# Side-chain replacements in an antibody against an LprI-like protein

The starting design was an antibody Fv set against a mostly helical surface of the lysozyme inhibitor LprI-like N-terminal domain-containing protein from Hyphomicrobiales. All structures, gains, losses and ties described here were computed rather than measured.

Target sequence: MCAWRIALMTAAALTGAAVSAHAGDQGDPELSCDGSTYEMVECLQAKTAQWDQRMNAAYQRMRNAGPVKQREQLLQAQRLWIQYRDANCLYYGLGDGTIARIEAGDCMYQMTKARALELEGKEDRN

Starting design: VH: QVQLVQSGAEVKKPGASVKVSCKAFGYTPGLDLTHWVRQAPGQGLEWVGWILTTIGYTNYAQKFQGRVTMTRDTSISTAYMELSRLRSDDTAVYYCAREHFLRFGLPIWGQGTMVTVSS VL: DIQMTQSPSSVSASVGDRVTIACRASESIYEFLNWYQQRPGKAPQLLIYAASKLQSGVPSRFSGSGSGTDFTLTINSLQPEDFATYYCQQEYSNDPTFGGGTKLEIK

Folding the sequences together gives this model.
């Protein structure tokens, strides 16, 4: 069963996102992003790219299914979500020091992962 | 892969403006920066600024503040750089280059646009 | 602005030589240093990123090293196609800056 509450975001204290715990990060092996600033950012980018592929795949399947007005609204929602993600993560990237890049990278990773899981969850509805 | 194609060469008089375009092929929008870099004849590379294409946020080199404007049209995957109040020392090749916000280095460059400013 | 100083400004070398090009930053940029090759009449091409990482497709005779303020590009066993100008570029700050370039001439 979907236990939003437990599995998804008990570590969300790092991100502030509500959990869980459920439709959380299933199928995402937790790769540790550690090392130098470069290594952490590269790792976060690689994780983001994997979730970006999943997000876009789910989005494209949903764009080709269901009522026309719903598909059109999905397009609008996704465009606004991308703009919000980019603005939100740019906020972190404009901070001081090398930590700003890590925070921006983590922002991109967490938001893209959450959106991918949200879209995949919408596909599963009856 | 992403390919960047720029608009053609321009000849301008001092005091005029020029607007160079940079169209991206083969990639949909992400958190990508489009940089503009110029090179005067026989000289080195000089960063002009960047634009975050999805939201239009810009960052300009101090030297160009007040004379440069960077814009984009996401519907045609095109970034623009407009430089106003042209001087003869603005004669240069103007390059666009793309990076993903989280990547390092500028792996993808346009072919360059020659802008000549002469009386 | 973080100033990037390259040396030498030019160098002449023969095919097969080892060539070393230096780049210095005016303050620590950690490992946020890139190297570009520009052949005459062409756009720059990324060679090295993050001080030492080789861009895909770049021959293994190219290598980069350094961190902080002092960086080096090395070309082992120089080839005729390596005739070009080389630029370093910092991206530690949000306003990246380039070095002045090093022109490599093949004898």
């Amino acid at each position: 069963m979907c236990a939003w509450r437990i599995a998804l975001m008990t570590a969300a204290a790092l991100t502030g996102a509500a959990v869980s715990a459920h439709a959380g990060d299933q199928g995402d092996p937790e790769l540790s992003c550690d090392g130098s600033t470069y290594e952490m950012v590269e790792c976060l980018q690689a994780k983001t790219a994997q979730w970006d592929q999943r997000m876009n795949a789910a989005y494209q399947r949903m764009r080709n299914a269901g009522p026309v007005k719903q598909r059109e609204q999905l397009l609008q929602a996704q465009r606004l979500w991308i703009q919000y993600r980019d603005a939100n993560c740019l906020y972190y990237g404009l901070g001081d020091g090398t930590i700003a890049r890590i925070e921006a990278g983590d922002c991109m990773y967490q938001m893209t992962k959450a959106r991918a899981l949200e879209l995949e969850g919408k596909e599963d509805r009856n | 892969q992403v390919q960047l194609v720029q608009s053609g060469a321009e000849v301008k008089k001092p005091g005029a403006s020029v607007k160079v375009s940079c169209k991206a092929f083969g990639y949909t929008p992400g958190l990508d920066l489009t940089h503009w870099v110029r090179q005067a004849p026989g000289q080195g590379l000089e960063w002009v600024g960047w634009i975050l294409t999805t939201i239009g946020y810009t960052n300009y080199a101090q030297k160009f503040q007040g004379r440069v404007t960077m814009t984009r049209d996401t519907s045609i995957s095109t970034a623009y750089m407009e430089l106003s109040r042209l001087r003869s020392d603005d004669t240069a090749v103007y390059y666009c280059a793309r990076e993903h916000f989280l990547r390092f280095g500028l792996p993808i460059w346009g072919q360059g646009t020659m802008v000549t400013v002469s009386s | 602005d973080i100033q990037m100083t390259q040396s030498p400004s030019s160098v002449s070398a023969s095919v097969g030589d080892r060539v070393t090009i230096a780049c210095r930053a005016s303050e620590s940029i950690y490992e946020f240093l890139n190297w570009y090759q520009q052949r005459p009449g062409k756009a720059p091409q990324l060679l090295i990123y993050a001080a030492s990482k080789l861009q895909s497709g770049v021959p293994s005779r190219f290598s980069g090293s350094g961190s902080g303020t002092d960086f080096t590009l090395t070309i082992n066993s120089l080839q005729p196609e390596d005739f070009a100008t080389y630029y370093c570029q910092q991206e530690y700050s949000n306003d990246p800056t380039f070095g002045g370039g090093t022109k490599l001439e093949i004898k």

The prefixes H: and L: mark the binder's heavy and light chains, and unprefixed residues belong to the target. Numbering is sequential along each chain.

In the starting model, CDR-H2 lay against Gln83, Asp86, Ala87, Leu90 and Leu94. CDR-H3 reached from Tyr38, Val41 and Gln45 across to Leu90 and Met108, while the light chain gathered around Tyr38, Thr98 and Arg101.

## Trial 1: H:L31I

H:Leu31 in CDR-H1 rested on Asp86 and Met108. Its replacement by isoleucine ranked level with the start in the predictions and was not kept. Isoleucine touched the same pair, suggesting that either branched shape fitted. A new salt bridge from L:Glu91 to Arg101 brought no clear advantage.

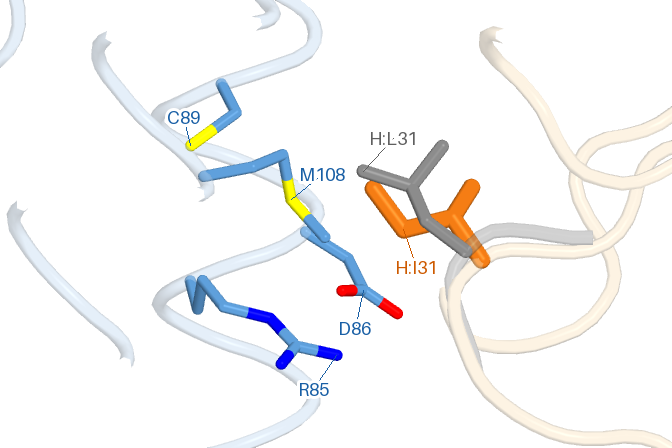
H:L31I beside Asp86 and Met108, with the old side chain gray, the new one orange and target residues blue. Only one of the repeated predictions is pictured each time, with dashes for its possible hydrogen bonds; the description keeps to bonds found in a majority of the models.

## Trial 2: L:F32W

L:Phe32 in CDR-L1 touched Thr37, Thr98 and Arg101. In silico, L:F32W was expected to raise affinity greatly, and it was carried forward. Tryptophan lay against Tyr38, Val41 and Arg101, although H:Leu31 lost its packing. The larger ring probably covered this patch of aromatic and aliphatic surface more fully.

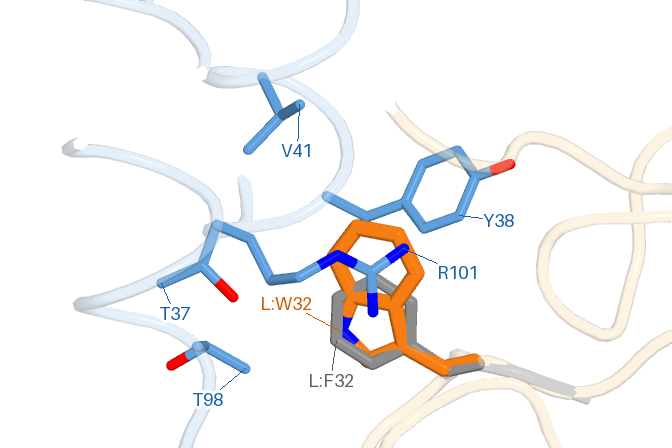
L:F32W among Thr37, Tyr38, Val41, Thr98 and Arg101, with the old binder laid onto the new pose.

## Trial 3: H:Y57V

H:Tyr57 in CDR-H2 covered Leu90 and Leu94. With valine in place, the binder was predicted to underperform the best design so far, so tyrosine stayed. Valine kept Leu90 but lost Leu94, apparently being too short to span both leucines.

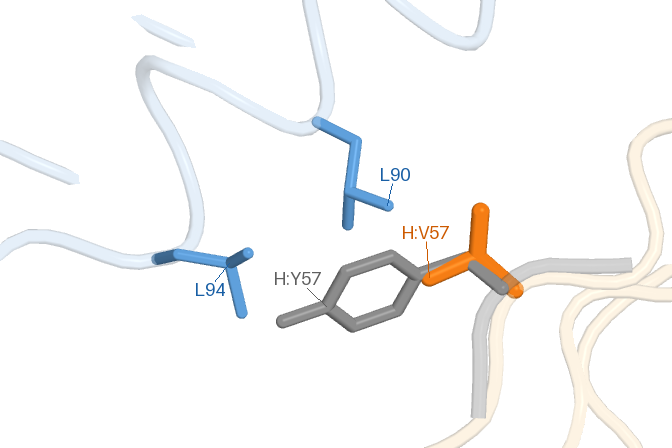
H:Y57V beside Leu90 and Leu94.

## Trial 4: L:W32L

Leucine replaced L:Trp32, which had contacted Tyr38, Val41 and Arg101. The variant's computed standing was far below the best design so far, and tryptophan was retained. Leucine only grazed Thr98, and the binder shifted. Together with the phenylalanine result, this suggested that the site rewarded a broad ring more than hydrophobicity alone.

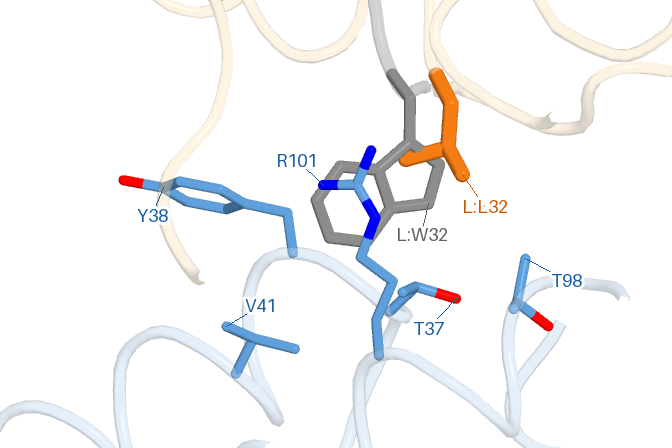
L:W32L with Tyr38, Val41, Thr98 and Arg101.

## Trial 5: H:W50Y

H:Trp50 in CDR-H2 made only glancing contact with Leu90. H:W50Y left predicted affinity about the same and was not adopted. Tyrosine found no lasting target contact, so the larger ring had probably contributed little.

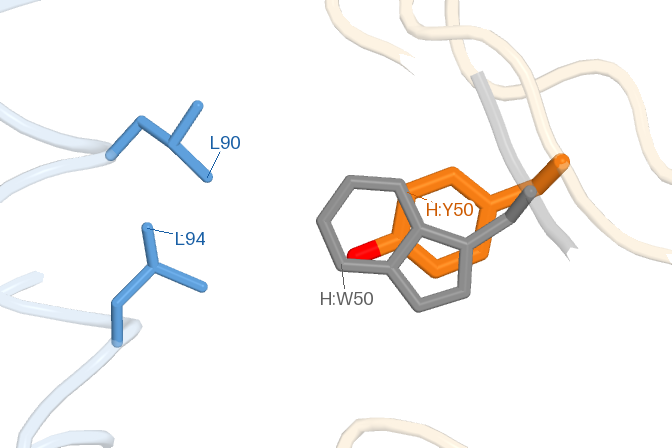
H:W50Y near Leu90 and Leu94.

## Trial 6: H:G105I

H:Gly105 in CDR-H3 had no consistent contact with the target. With isoleucine there, the modelled binder outperformed the best design so far and took its place.

Isoleucine itself just brushed Tyr38, but the pose changed. H:Leu102 moved from Val41, Gln45 and Arg101 to Leu90 and Gly93, and H:Arg103 gained a hydrogen bond to Tyr38. The benefit was probably indirect: a branched residue restricts the backbone far more than glycine does and can reposition its neighbours.

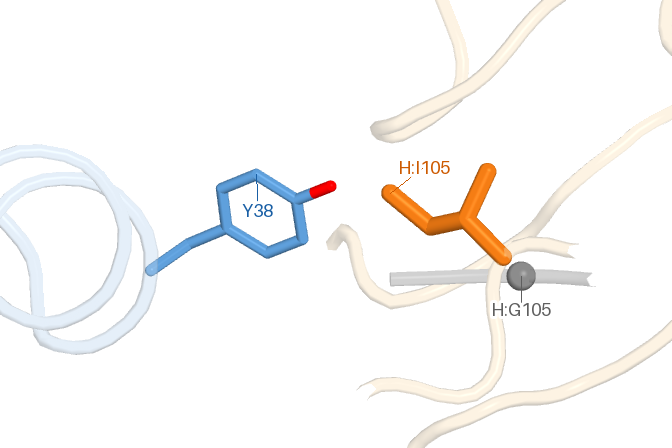
H:G105I near Tyr38.

## Trial 7: H:P29L

H:Pro29 in CDR-H1 lightly touched Asp52 and Asn56. H:P29L ranked above the best design so far in the predictions and was carried forward. Leucine settled along Gln45, Thr48, Ala49 and Asp52, while H:Leu31 gained a backbone hydrogen bond to Asp86 and contact with Cys89 and Leu90. Both longer reach and release from proline's backbone constraint may have helped.

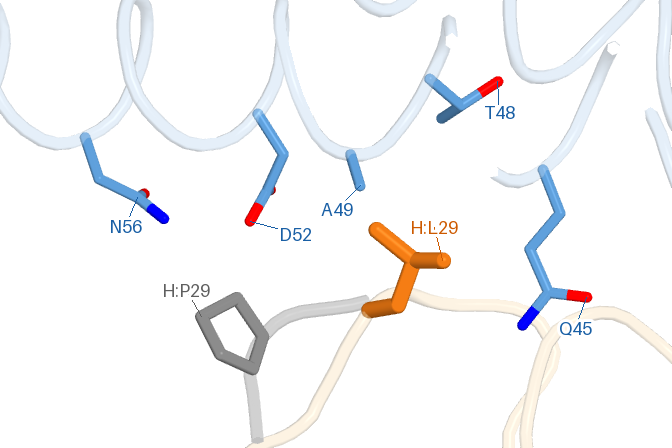
H:P29L alongside Gln45, Thr48, Ala49, Asp52 and Asn56.

## Trial 8: H:E99S

H:Glu99 in CDR-H3 scarcely reached Gln45. H:E99S was not expected to alter affinity appreciably, and glutamate stayed. Serine made no stable target contact, and nearby residues traded some of theirs. The acidic group seemed dispensable.

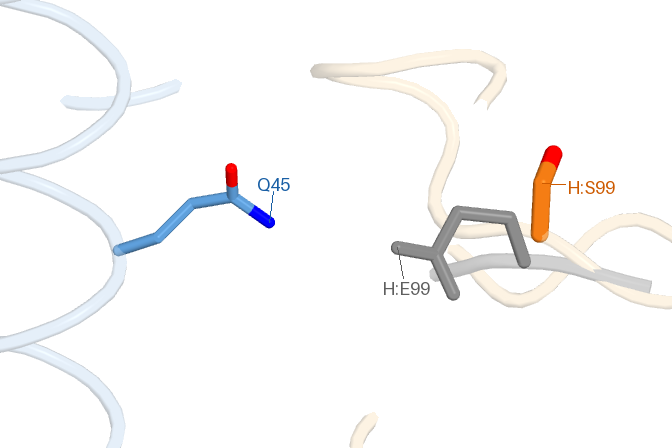
H:E99S near Gln45.

## Trial 9: L:E91D

L:Glu91 in CDR-L3 formed a backbone hydrogen bond with Arg101. With aspartate in place, the modelled binder matched the best design so far without displacing it. The bond survived, plausibly because a backbone interaction depends little on side-chain length.

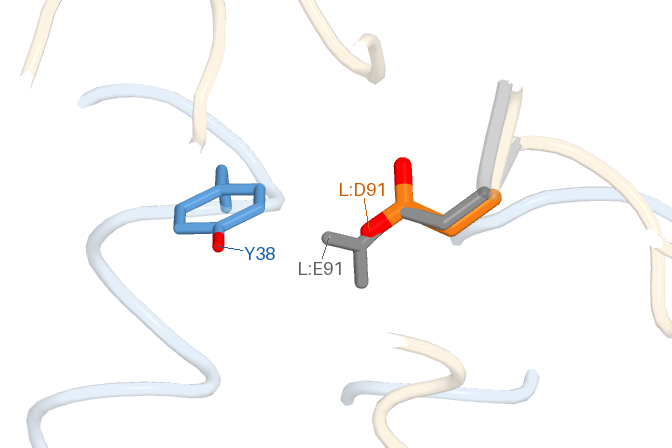
L:E91D shown with Tyr38.

## Trial 10: L:Y30S

L:Tyr30 in CDR-L1 had touched Thr98 at the start but no longer held any steady contact. L:Y30S stood level with the best design so far in the predictions and was set aside. Serine also stayed clear of the target, which likely explained why losing the ring cost little.

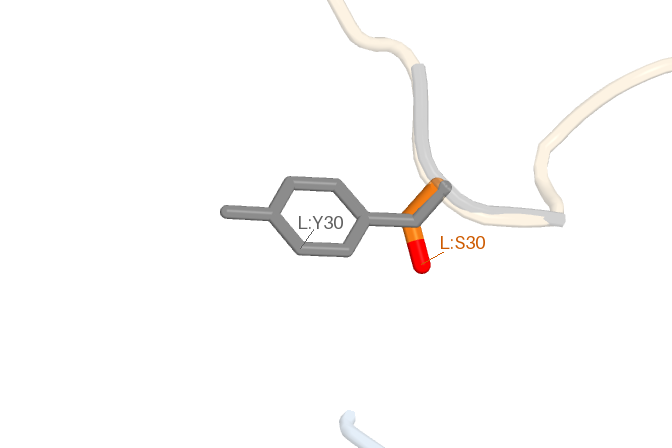
L:Y30S, with no target residue close enough to be drawn.

## Trial 11: H:F104E

H:Phe104 in CDR-H3 leaned on Arg101. H:F104E was predicted to lower affinity sharply and was dropped. Despite its opposite charge, glutamate hardly touched Arg101, and heavy-chain contacts with Asp86, Leu90 and Gly93 were lost. Ring packing apparently mattered here, and a partly buried carboxylate without a salt bridge can be costly.

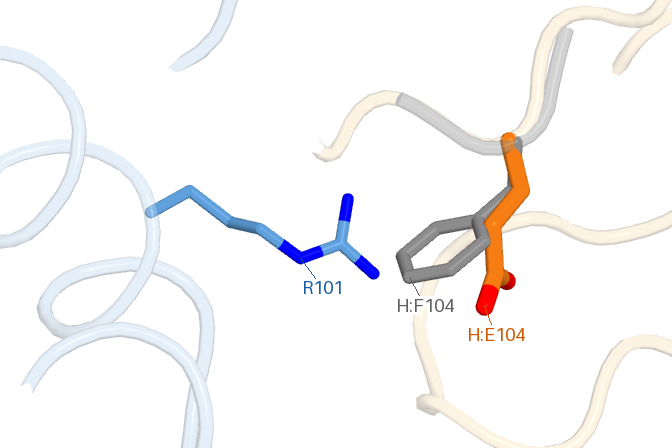
H:F104E beside Arg101.

## Trial 12: H:R103F

H:Arg103 in CDR-H3 hydrogen-bonded to Tyr38 and Gln45 and rested on Val41. With phenylalanine there, the modelled binder fell behind the best design so far, so arginine remained. The ring contacted all three residues plus Glu42, but the pose moved and both hydrogen bonds disappeared. The added packing seemingly could not repay that loss.

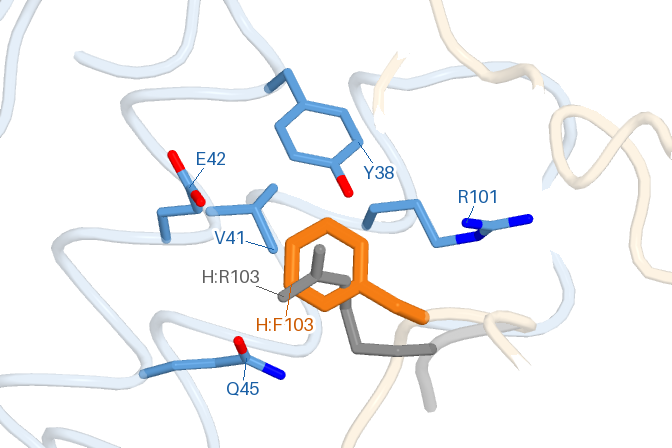
H:R103F among Tyr38, Val41, Glu42 and Gln45.

## Trial 13: H:F101P

H:Phe101 in CDR-H3 was nestled among Leu44, Gln45, Thr48, Gly105 and Met108. The computed ranking put H:F101P far below the best design so far, and it was discarded. Proline merely skimmed Gln45, and CDR-H1 lost contacts too. It probably left the pocket empty and may also have distorted the loop.

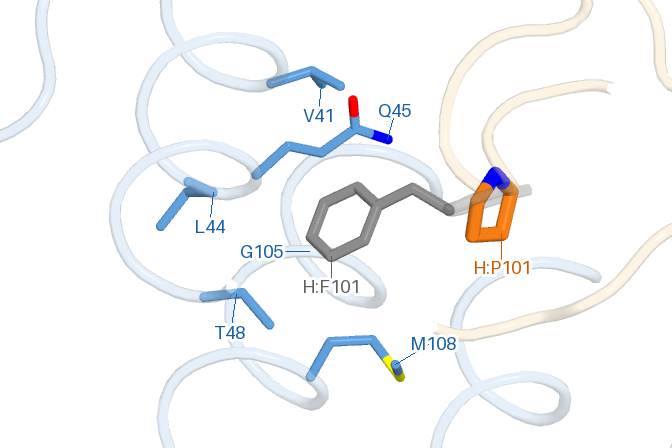
H:F101P with Leu44, Gln45, Thr48, Gly105 and Met108.

## Trial 14: H:R103M

Methionine replaced H:Arg103, the hydrogen-bond partner of Tyr38 and Gln45. In silico, this was expected to reduce affinity, and arginine was again kept. Methionine lay against Tyr38 and Val41 but formed neither bond. With both a ring and a flexible nonpolar chain falling short, arginine's polar tip was the likely advantage.

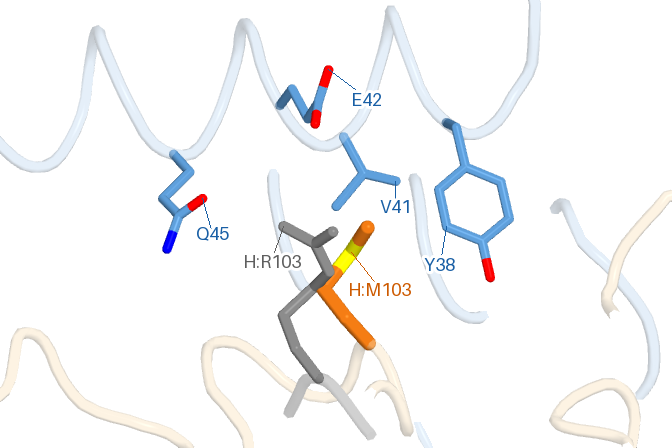
H:R103M among Tyr38, Val41, Glu42 and Gln45.

## Trial 15: L:A50L

L:Ala50 in CDR-L2 sat against Tyr38. With leucine in place, the binder was predicted to do far worse than the best design so far, so alanine stayed. Leucine still touched Tyr38, but L:Glu31 lost its hydrogen bond to Ser36, and heavy-chain contacts with Asp86 and Gly93 slipped. Crowding was a plausible cause, though the contacts did not fully explain so large a drop.

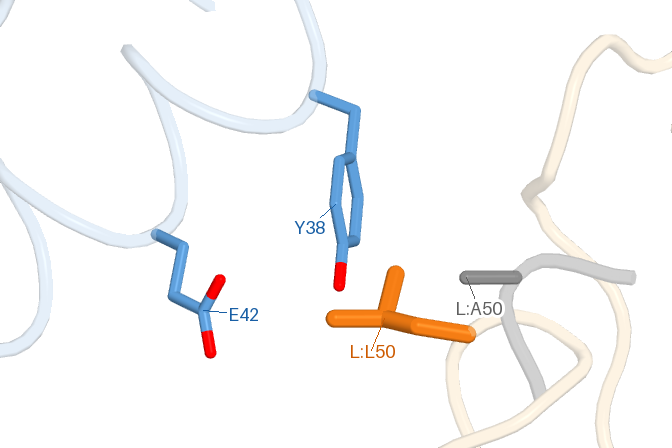
L:A50L beside Tyr38 and Glu42.

## Trial 16: H:L102Q

H:Leu102 in CDR-H3 pressed against Leu90 and Gly93. The predicted standing of H:L102Q was far beneath the best design so far, and leucine was retained. Glutamine made only faint contact with Cys89, Leu90 and Ala104, and H:Leu31 lost its backbone bond to Asp86. A polar amide probably suited this nonpolar patch poorly.

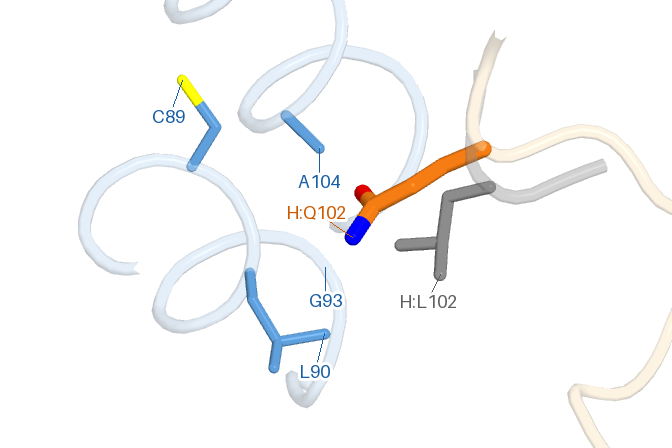
H:L102Q with Cys89, Leu90, Gly93 and Ala104.

## The final design and what the target wants

The best design overall carried L:F32W + H:G105I + H:P29L. It was predicted to be far better than the start, and its interface was modelled with confidence.

Final design: VH: QVQLVQSGAEVKKPGASVKVSCKAFGYTLGLDLTHWVRQAPGQGLEWVGWILTTIGYTNYAQKFQGRVTMTRDTSISTAYMELSRLRSDDTAVYYCAREHFLRFILPIWGQGTMVTVSS VL: DIQMTQSPSSVSASVGDRVTIACRASESIYEWLNWYQQRPGKAPQLLIYAASKLQSGVPSRFSGSGSGTDFTLTINSLQPEDFATYYCQQEYSNDPTFGGGTKLEIK

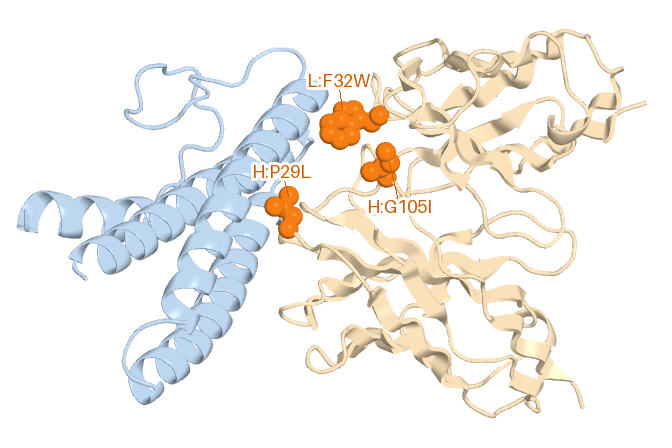
The final complex, with the target pale blue, the binder pale orange and the side chains of L:F32W + H:G105I + H:P29L as orange spheres.

The predictions favored an interface centred on CDR-H3: an aromatic H:Phe101 between Leu44 and Met108, a nonpolar H:Leu102 on Leu90 and Gly93, a hydrogen-bonding H:Arg103 at Tyr38 and Gln45, and the ring of H:Phe104 against Arg101. H:Ile105 appeared to help by shaping that loop.

Around this centre, they favored a broad L:Trp32 and a small L:Ala50 beside Tyr38, H:Leu29 along the helix from Gln45 to Asp52, and H:Tyr57 spanning Leu90 and Leu94. The replacements tried at H:Leu31, H:Trp50, H:Glu99, L:Tyr30 and L:Glu91 made little difference.

The predictions argued against shrinking well-packed rings, putting polar or charged groups in place of H:Leu102 or H:Phe104, trading the hydrogen bonds of H:Arg103 for nonpolar contact, and adding bulk at L:Ala50.